Fitting a nanobody to a charged helix and loop on a Rhizobium BON domain

A binding site that mixes charged and greasy groups poses an awkward chemical problem. Covering its hydrocarbon can pay, but covering a charge strips away water that must be replaced by a suitable partner. Such was the site on this target, a BON domain-containing protein from an unclassified Rhizobium.

Target sequence: MVMPERNFHGLRPQSDLETPNGASLETRVANALAKDGSLDASNIVVIDVNGQITLRGAVSSKAEARRATEVAGSIDGVSSIVNDLEIVAGNG

Starting nanobody: QVQLVESGGGLVQPGGSLRLSCAASGFTFSDYSMNWYRQVPGQGLEWVTSIYISGLAEYADSVKGRFTVSRDNPKSTVSLQMNSLKPEDTGVYYCMALTVLYGITEHWGQGTQVTVSS

Backbone model:
């Protein structure tokens, strides 16, 4: 006779088996970039692989690319950063 | 209450060395990434180096191999060791502290002058 190891009957919330509280690292970095008033993050894609953050896409200046890297590096859990952003003049 | 104070600038000949320091107070230093920028005469601010809360350091291409950034969280200081200085390194050096913990917050120091001249 075999009893299911999952014995929670709909009332035991998935929150006990949930992903960790708080946003994923990728989401936390993306949110910080979106909130930064010194850069336009709308064309930045954030990719996390085990704490290595890759920033891909386009920004309008070297200053914006630098700022994106600084913000990403200020997030707890980021162990390295790959800046793969292109500088696109006139990208408004 | 928040304060960043740079020191250690001065006049040095090409090939020489300087060590800059930035002393922080009024905030929890270990929660901030620390950055060095410089204002070169006739140009805007230029990023020099960053040292993140993880301890990861990044350098501008123009200073890699010559400059070393370090932080001492117990003393609330960040330091910049500058070796093999060139006239192109002349400028006012600012430290900047950045955190994302409660929204994007940044603090800037007053700057310290570095002059590299023969």
């Amino acid at each position: 006779m075999v009893m299911p190891e999952r014995n929670f009957h709909g009332l035991r919330p998935q929150s006990d088996l949930e992903t960790p509280n708080g946003a994923s690292l990728e989401t936390r970095v993306a949110n910080a970039l979106a909130k930064d008033g010194s850069l336009d993050a709308s064309n930045i894609v954030v990719i996390d692989v085990n704490g290595q953050i890759t920033l891909r896409g386009a920004v309008s200046s070297k200053a914006e690319a630098r700022r994106a890297t600084e913000v990403a590096g200020s997030i707890d859990g980021v162990s390295s950063i790959v800046n793969d952003l292109e500088i696109v003049a006139g990208n408004g | 209450q928040v304060q960043l104070v740079e020191s250690g600038g001065g006049l040095v000949q090409p090939g020489g060395s300087l060590r800059l320091s930035c002393a922080a107070s009024g905030f929890t230093f270990s929660d901030y990434s620390m950055n060095w920028y410089r204002q070169v005469p006739g140009q805007g601010l230029e990023w020099v180096t960053s040292i993140y809360i993880s301890g990861l350091a990044e350098y501008a291409d123009s200073v890699k191999g010559r400059f070393t950034v370090s932080r001492d969280n117990p003393k609330s200081t960040v330091s910049l060791q500058m070796n093999s200085l060139k006239p192109e390194d002349t400028g006012v050096y600012y430290c900047m502290a950045l955190t994302v913990l409660y929204g994007i917050t940044e603090h800037w120091g007053q700057g310290t002058q570095v002059t590299v001249s023969s």

The structures and binding effects described here are a prediction model's presumably sensible estimates, and none was measured. Residues are numbered sequentially along each chain, without antibody numbering conventions.

The site ran along a target helix bearing R66, R67, E70, V71, G73 and S74, through a loop from I75 to S79, and into a strand at S80 and I81. The nanobody's CDR2 reached across all three elements, while CDR1 met the helix and CDR3 lay by the helix, I75 and the target's D36. At each step a script mutated the working design, meaning the best nanobody so far, and the variant was compared with it.

The first step, Y52N in CDR2, was predicted to diminish binding sharply. The tyrosine had hydrogen-bonded to the target's R66 and rested against E70, G73 and I81. Asparagine can hydrogen-bond too, but probably lacked the reach and broad face to cover that stretch. The model could not place the variant reliably, and the starting nanobody remained the working design.

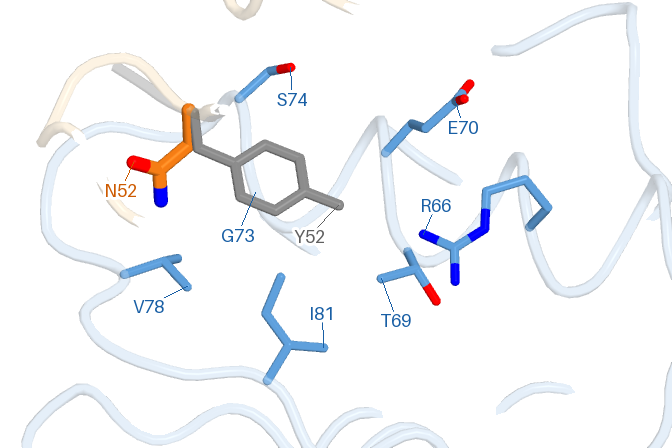
Y52N overlaid on the earlier pose near target R66, E70, G73 and I81, with the old side chain gray, the new one orange and target residues blue. These views use one predicted model apiece and draw its polar contacts as dashes; the description keeps to bonds found in a majority of the models.

S54A+E58Q, both in CDR2, was computed to be strongly unfavorable. The binder's S54 had only grazed target V78, while E58 had formed a salt bridge with target R66. One mutation removed a hydroxyl and the other a charge, but with no dependable pose the loss could not be assigned to either. Both were dropped.

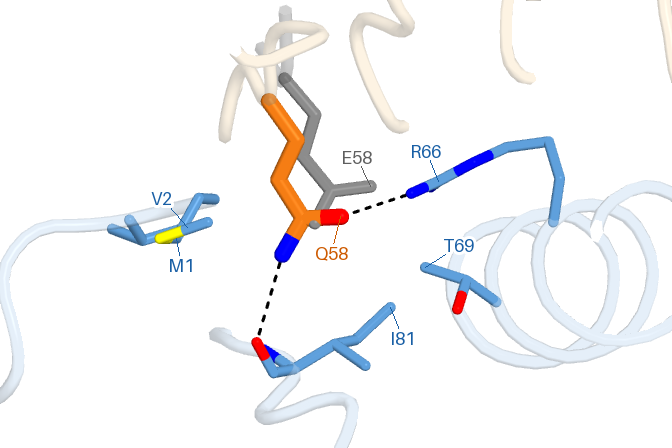
E58Q beside target R66, T69 and I81.

With S33L+S50E, the nanobody was predicted to bind far more weakly. S33 in CDR1 had hydrogen-bonded to target S74, and S50 in CDR2 had lightly brushed R66 and E70. Leucine cannot make that bond, and a new glutamate might have been repelled by the target's E70. No convincing complex emerged, and the pair was discarded.

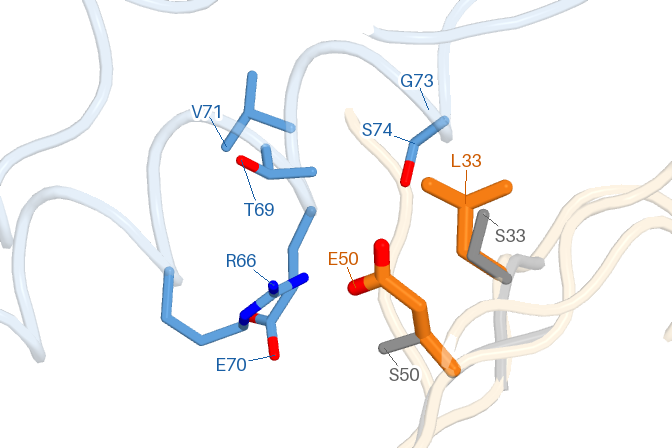
S33L+S50E overlaid on the earlier pose, near target R66, E70 and S74.

S33P+L56V was predicted to be very damaging. Proline removed the hydroxyl that bonded to target S74, while valine shortened a CDR2 side chain that had leaned on target S80 and I81. Either could have contributed to the uncertain placement, and neither was kept.

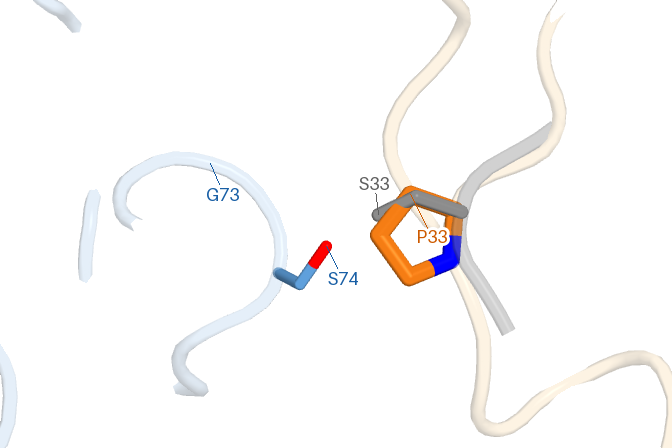
S33P overlaid on the earlier pose, next to target G73 and S74.

Next came I53Y in CDR2, which was predicted to bind much worse. The isoleucine had sat against the target's D76. A tyrosine ring may have been the wrong shape for that spot, though the model gave no trustworthy pose to check this against. Isoleucine stayed.

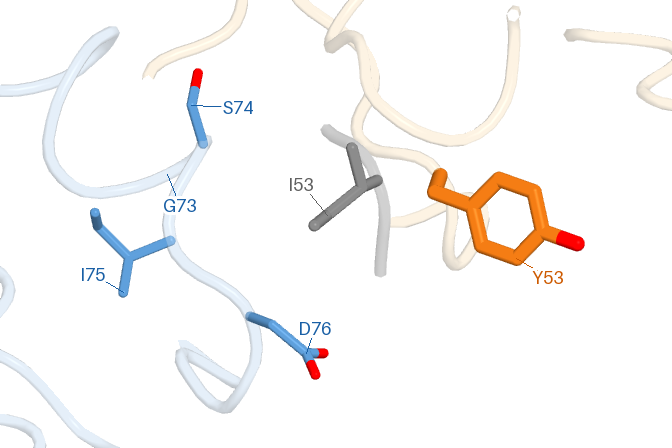
I53Y overlaid on the earlier pose, by target S74, I75 and D76.

S33T+Y52I+I53V+V100R was computed to be highly unfavorable. It altered the binder's hydrogen bond partner for target S74, removed the ring at 52, trimmed the residue beside target D76, and put a charge where CDR3's V100 had touched target S74 and I75. The variant found no settled position, no single cause could be identified, and it was set aside.

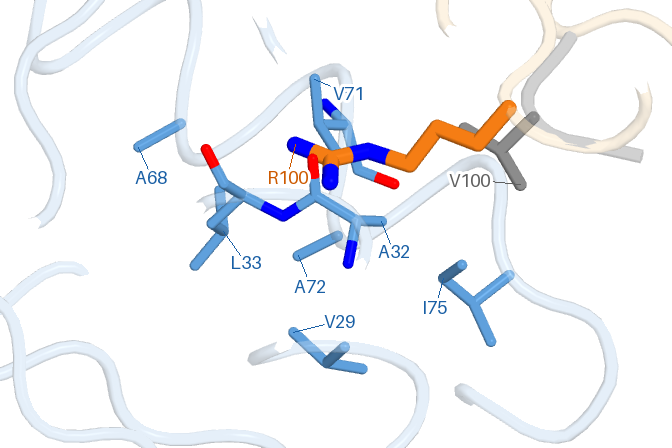
V100R overlaid on the earlier pose, among target A32, L33, V71 and I75.

S54R+L56F in CDR2 was predicted to boost binding. Where serine had hardly reached the target, R54 formed a salt bridge with D76 and lay against G77. F56 retained the leucine's contacts with target S80 and I81 and extended them to V78 and S79. A complementary charge and a broad ring both plausibly suited this loop and strand, although this step could not divide the credit. The pair entered the working design.

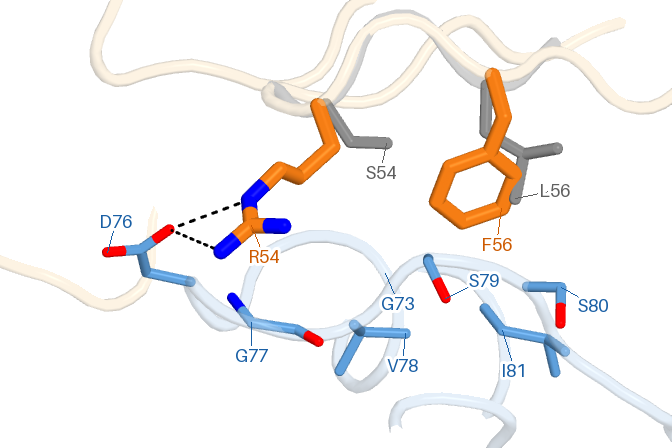
S54R+L56F along the target segment from D76 to I81.

G55N+L98F+V100P+Y102P was predicted to bind more tightly. In CDR3, L98 had touched target E70 and V71, and the larger F98 also reached R67 and S74. P100 sat against target V71 and S74, while neighboring L101 took over the contact with I75. The backbone of P102 hydrogen-bonded to target K35, where the tyrosine had made no lasting contact. Position 55 in CDR2 stayed clear of the target before and after.

Elsewhere, the binder's R54 gained contact with target V78, and framework Y37 stopped pressing against E70. Wider coverage of the helix and a loop stiffened by prolines were plausible explanations, but no mutation was tested alone. All four were carried forward.

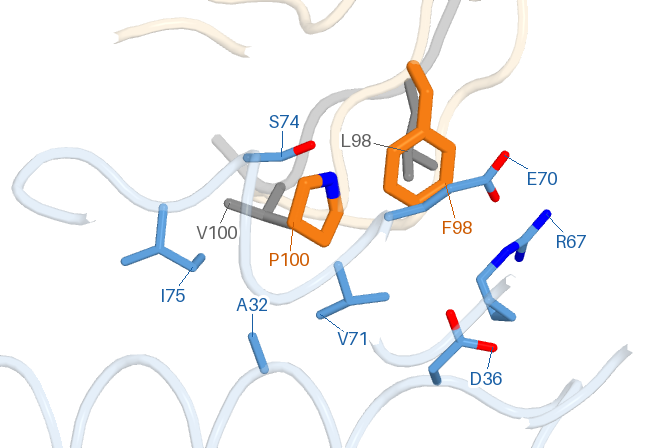
L98F+V100P against target R67, E70, V71, S74 and I75.

The reversion F56L was predicted to diminish binding greatly. Leucine still touched target S80 and I81 but gave up V78 and S79, and the binder's R54 also lost its contact with V78. This isolated the value of phenylalanine, which seemed both to cover the loop-to-strand junction and to support its neighbor. F56 was retained.

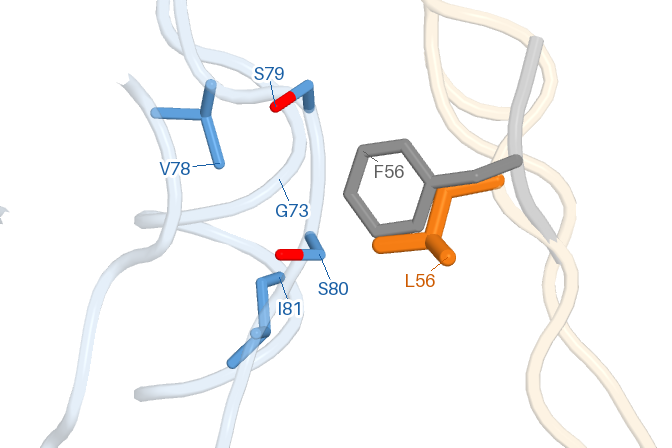
F56L facing target V78, S79, S80 and I81.

E58L was computed to be favorable. It gave up the salt bridge with target R66, and the leucine merely skimmed T69. The gains appeared around the target's E70, which acquired hydrogen bonds from the binder's N35, S50 and Y52 while losing one from Y37. The binder's I53 also lost a contact with target S74.

Removing a nearby negative charge may have helped E70 settle among neutral donors. Charge removal was evidently no guarantee, since E58Q had fared badly alongside S54A in an earlier background. L58 joined the working design.

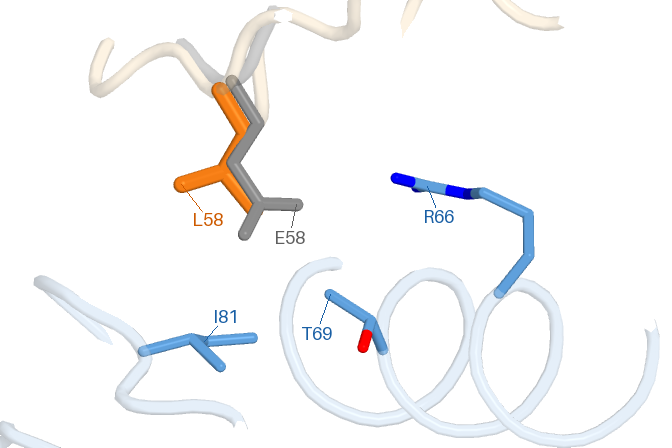
E58L near target R66, T69 and I81.

S50G+Y52M+R54Y+F56Y was predicted to bind far worse. The binder's S50 and Y52 had each been hydrogen-bonding to target R66 and E70, and both lost their hydroxyls. The charge that paired with target D76 went too, and the ring at 56 gained a polar tip. With so much changed and no credible pose, the causes could not be separated. The working design stood.

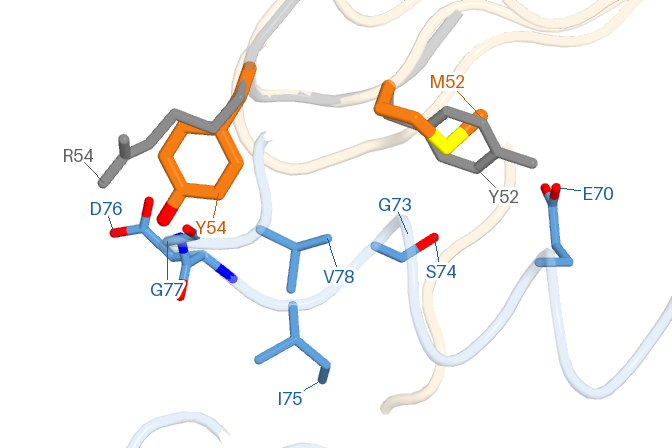
Y52M and R54Y overlaid on the earlier pose, near target E70, G73, D76 and V78.

I53Y, tried in this newer background, was predicted to be severely damaging. The tyrosine made no persistent contact with the target, so the isoleucine's contact with D76 went unreplaced. The binder's S50 also lost its hydrogen bond to target R66, and R54 slipped from V78. The ring apparently disturbed the seating of CDR2 as a whole, and it was rejected again.

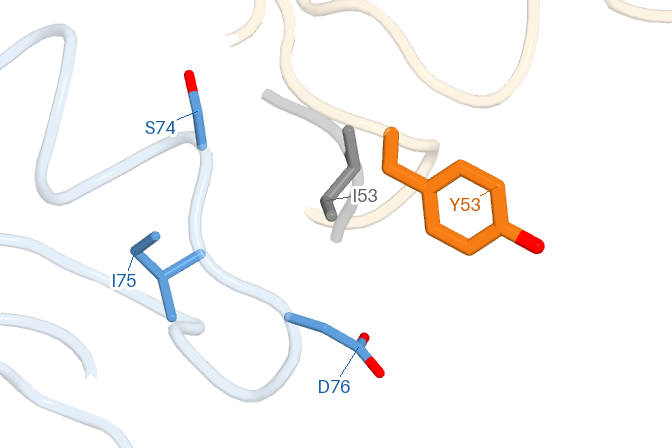
I53Y beside target S74, I75 and D76.

R54I was computed to be very unfavorable. Arginine had paired with target D76 while lying along G77 and V78. Isoleucine offered hydrocarbon without the reach or charge, and the model no longer docked the nanobody with any certainty. This single mutation suggested that the loop needed more than a greasy neighbor, so R54 stayed.

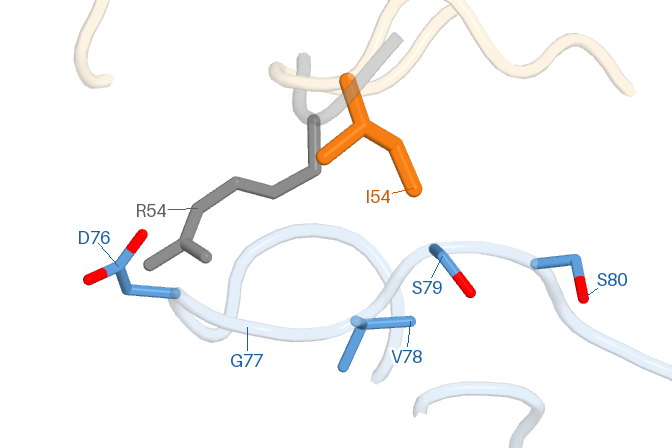
R54I by target D76, G77 and V78.

For R54L+I104Y, the prediction was much weaker binding. Leucine could not preserve the salt bridge to target D76, and tyrosine added bulk where CDR3's I104 had touched target D36. The pose was unreliable and the pair was dropped. Since losing arginine might alone have sufficed, little was learned about position 104.

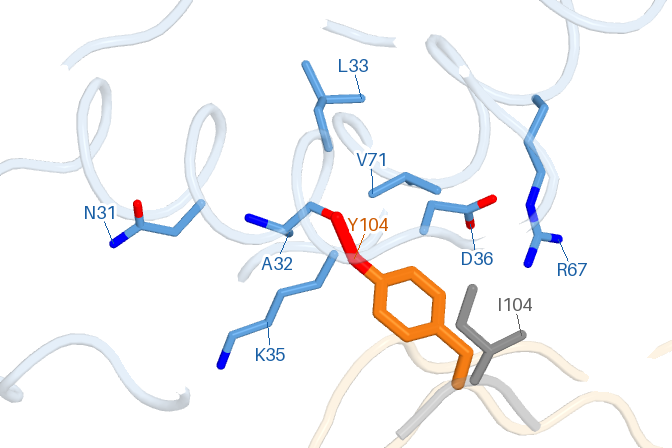
I104Y near target K35, D36, R67 and V71.

Y52G+I104L was predicted to diminish binding heavily. Glycine erased the side chain that bonded to target R66 and E70 and covered G73, while leucine only reshaped the one beside target D36. The missing tyrosine was the likelier cause, given the result for Y52N, but no firm pose supported that reading. Neither mutation was adopted.

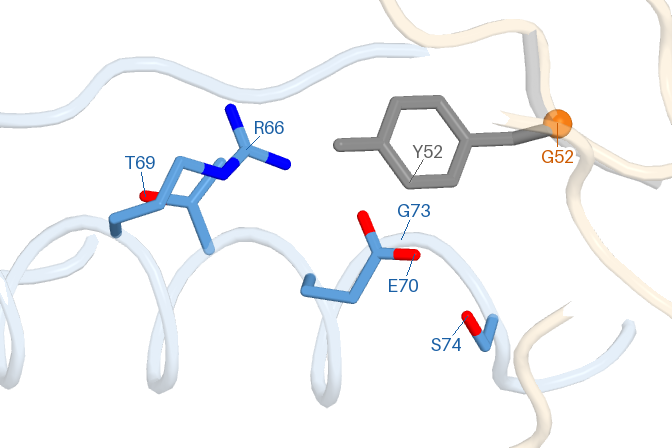
Y52G overlaid on the earlier pose, opposite target R66, E70 and G73.

The Y52D+I53V variant was predicted to bind far more weakly. Aspartate replaced a hydrogen bond donor to target E70 with a like charge, and valine shortened the side chain against target D76. Repulsion and lost coverage could both have mattered. The model could not settle on a complex, and the working design was unchanged.

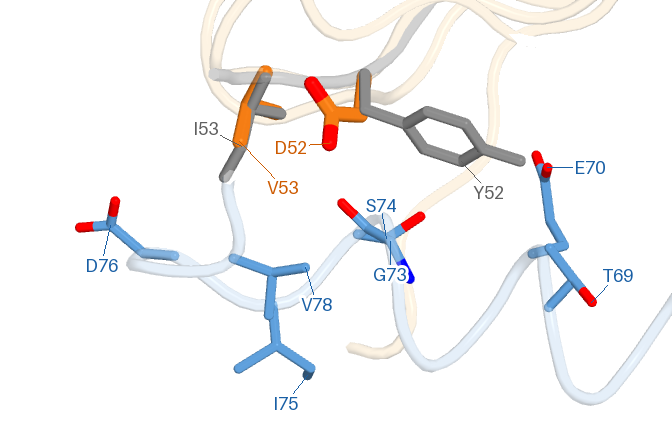
Y52D+I53V overlaid on the earlier pose, near target E70, G73 and D76.

R54T+F56N+L58S+E106D was computed to be deeply unfavorable. Smaller polar residues replaced the CDR2 side chains that paired with target D76, covered V78 through I81 and skimmed T69. In CDR3, aspartate shortened the acid that formed a salt bridge with target R67. The placement was too doubtful to apportion blame, and all four were discarded.

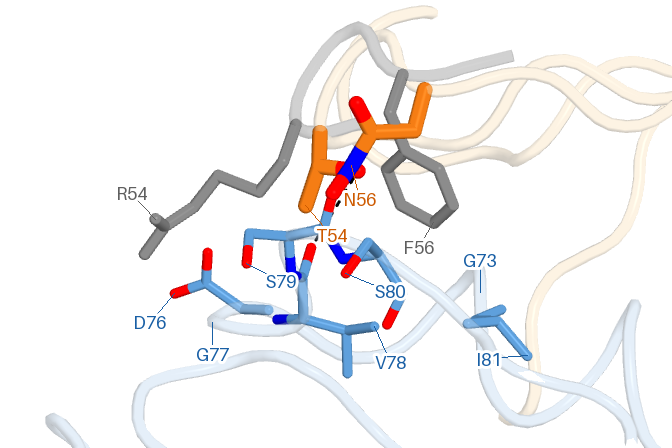
R54T and F56N along target D76 through I81.

R54S+F56L, restoring the starting residues at both positions, was predicted to bind much worse. Serine hydrogen-bonded to the backbone of target V78, and leucine touched S79, S80 and I81. The salt bridge to D76 and the ring's contact with V78 were gone, and the replacement contacts apparently did not compensate. The reversions were not kept.

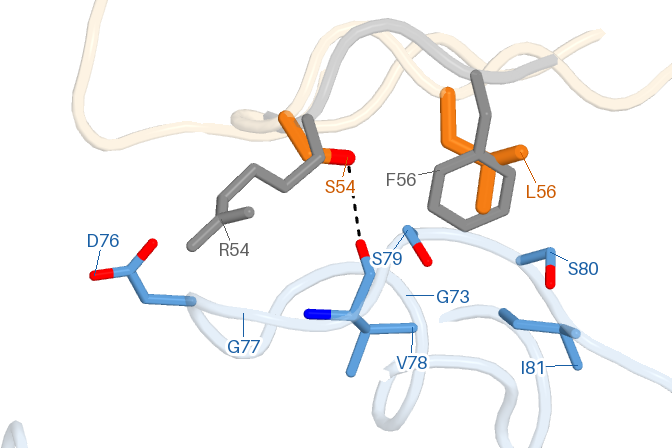
R54S+F56L beside target D76, V78, S79, S80 and I81.

The best design overall therefore carried S54R+G55N+L56F+E58L+L98F+V100P+Y102P. It was predicted to bind far better than the starting nanobody, with a confidently modelled interface.

Final nanobody: QVQLVESGGGLVQPGGSLRLSCAASGFTFSDYSMNWYRQVPGQGLEWVTSIYIRNFALYADSVKGRFTVSRDNPKSTVSLQMNSLKPEDTGVYYCMAFTPLPGITEHWGQGTQVTVSS

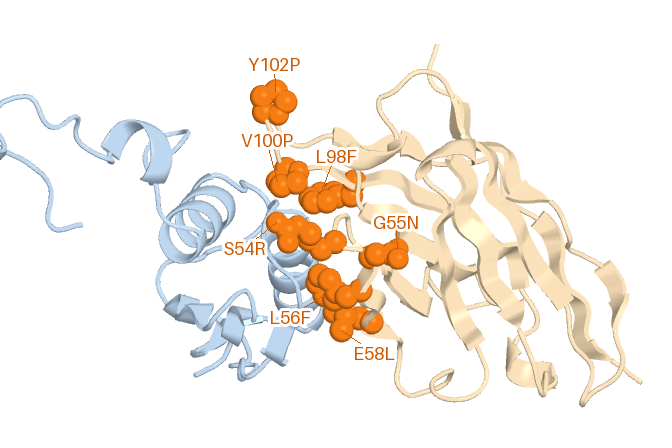
The whole final complex, with the target pale blue, the binder pale orange and side chains that differ from the start as orange spheres.

The predictions favored a binder anchored by CDR2. They called for arginine at 54 to meet the target's D76, phenylalanine at 56 to span V78 through I81, isoleucine over tyrosine at 53, and tyrosine at 52 to lie on the helix and bond to R66 and E70. Single substitutions supported each of these choices. The target's E70 appeared best served by neutral donors at binder positions 35, 50 and 52, with leucine preferred to glutamate at 58 despite the lost salt bridge.

Support for the rest was less direct. In CDR3, F98, P100 and L101 gave nonpolar cover to the target's helix and I75, with the mutations there favored only as a group. The binder's S33 bonded to target S74, framework W47 lay against R66, I104 touched D36 and E106 paired with R67, though none was varied alone. The predictions argued against shrinking the rings at 52 and 56, putting a ring at 53 or removing the positive charge at 54, and, more tentatively, against placing acids close to the target's E70.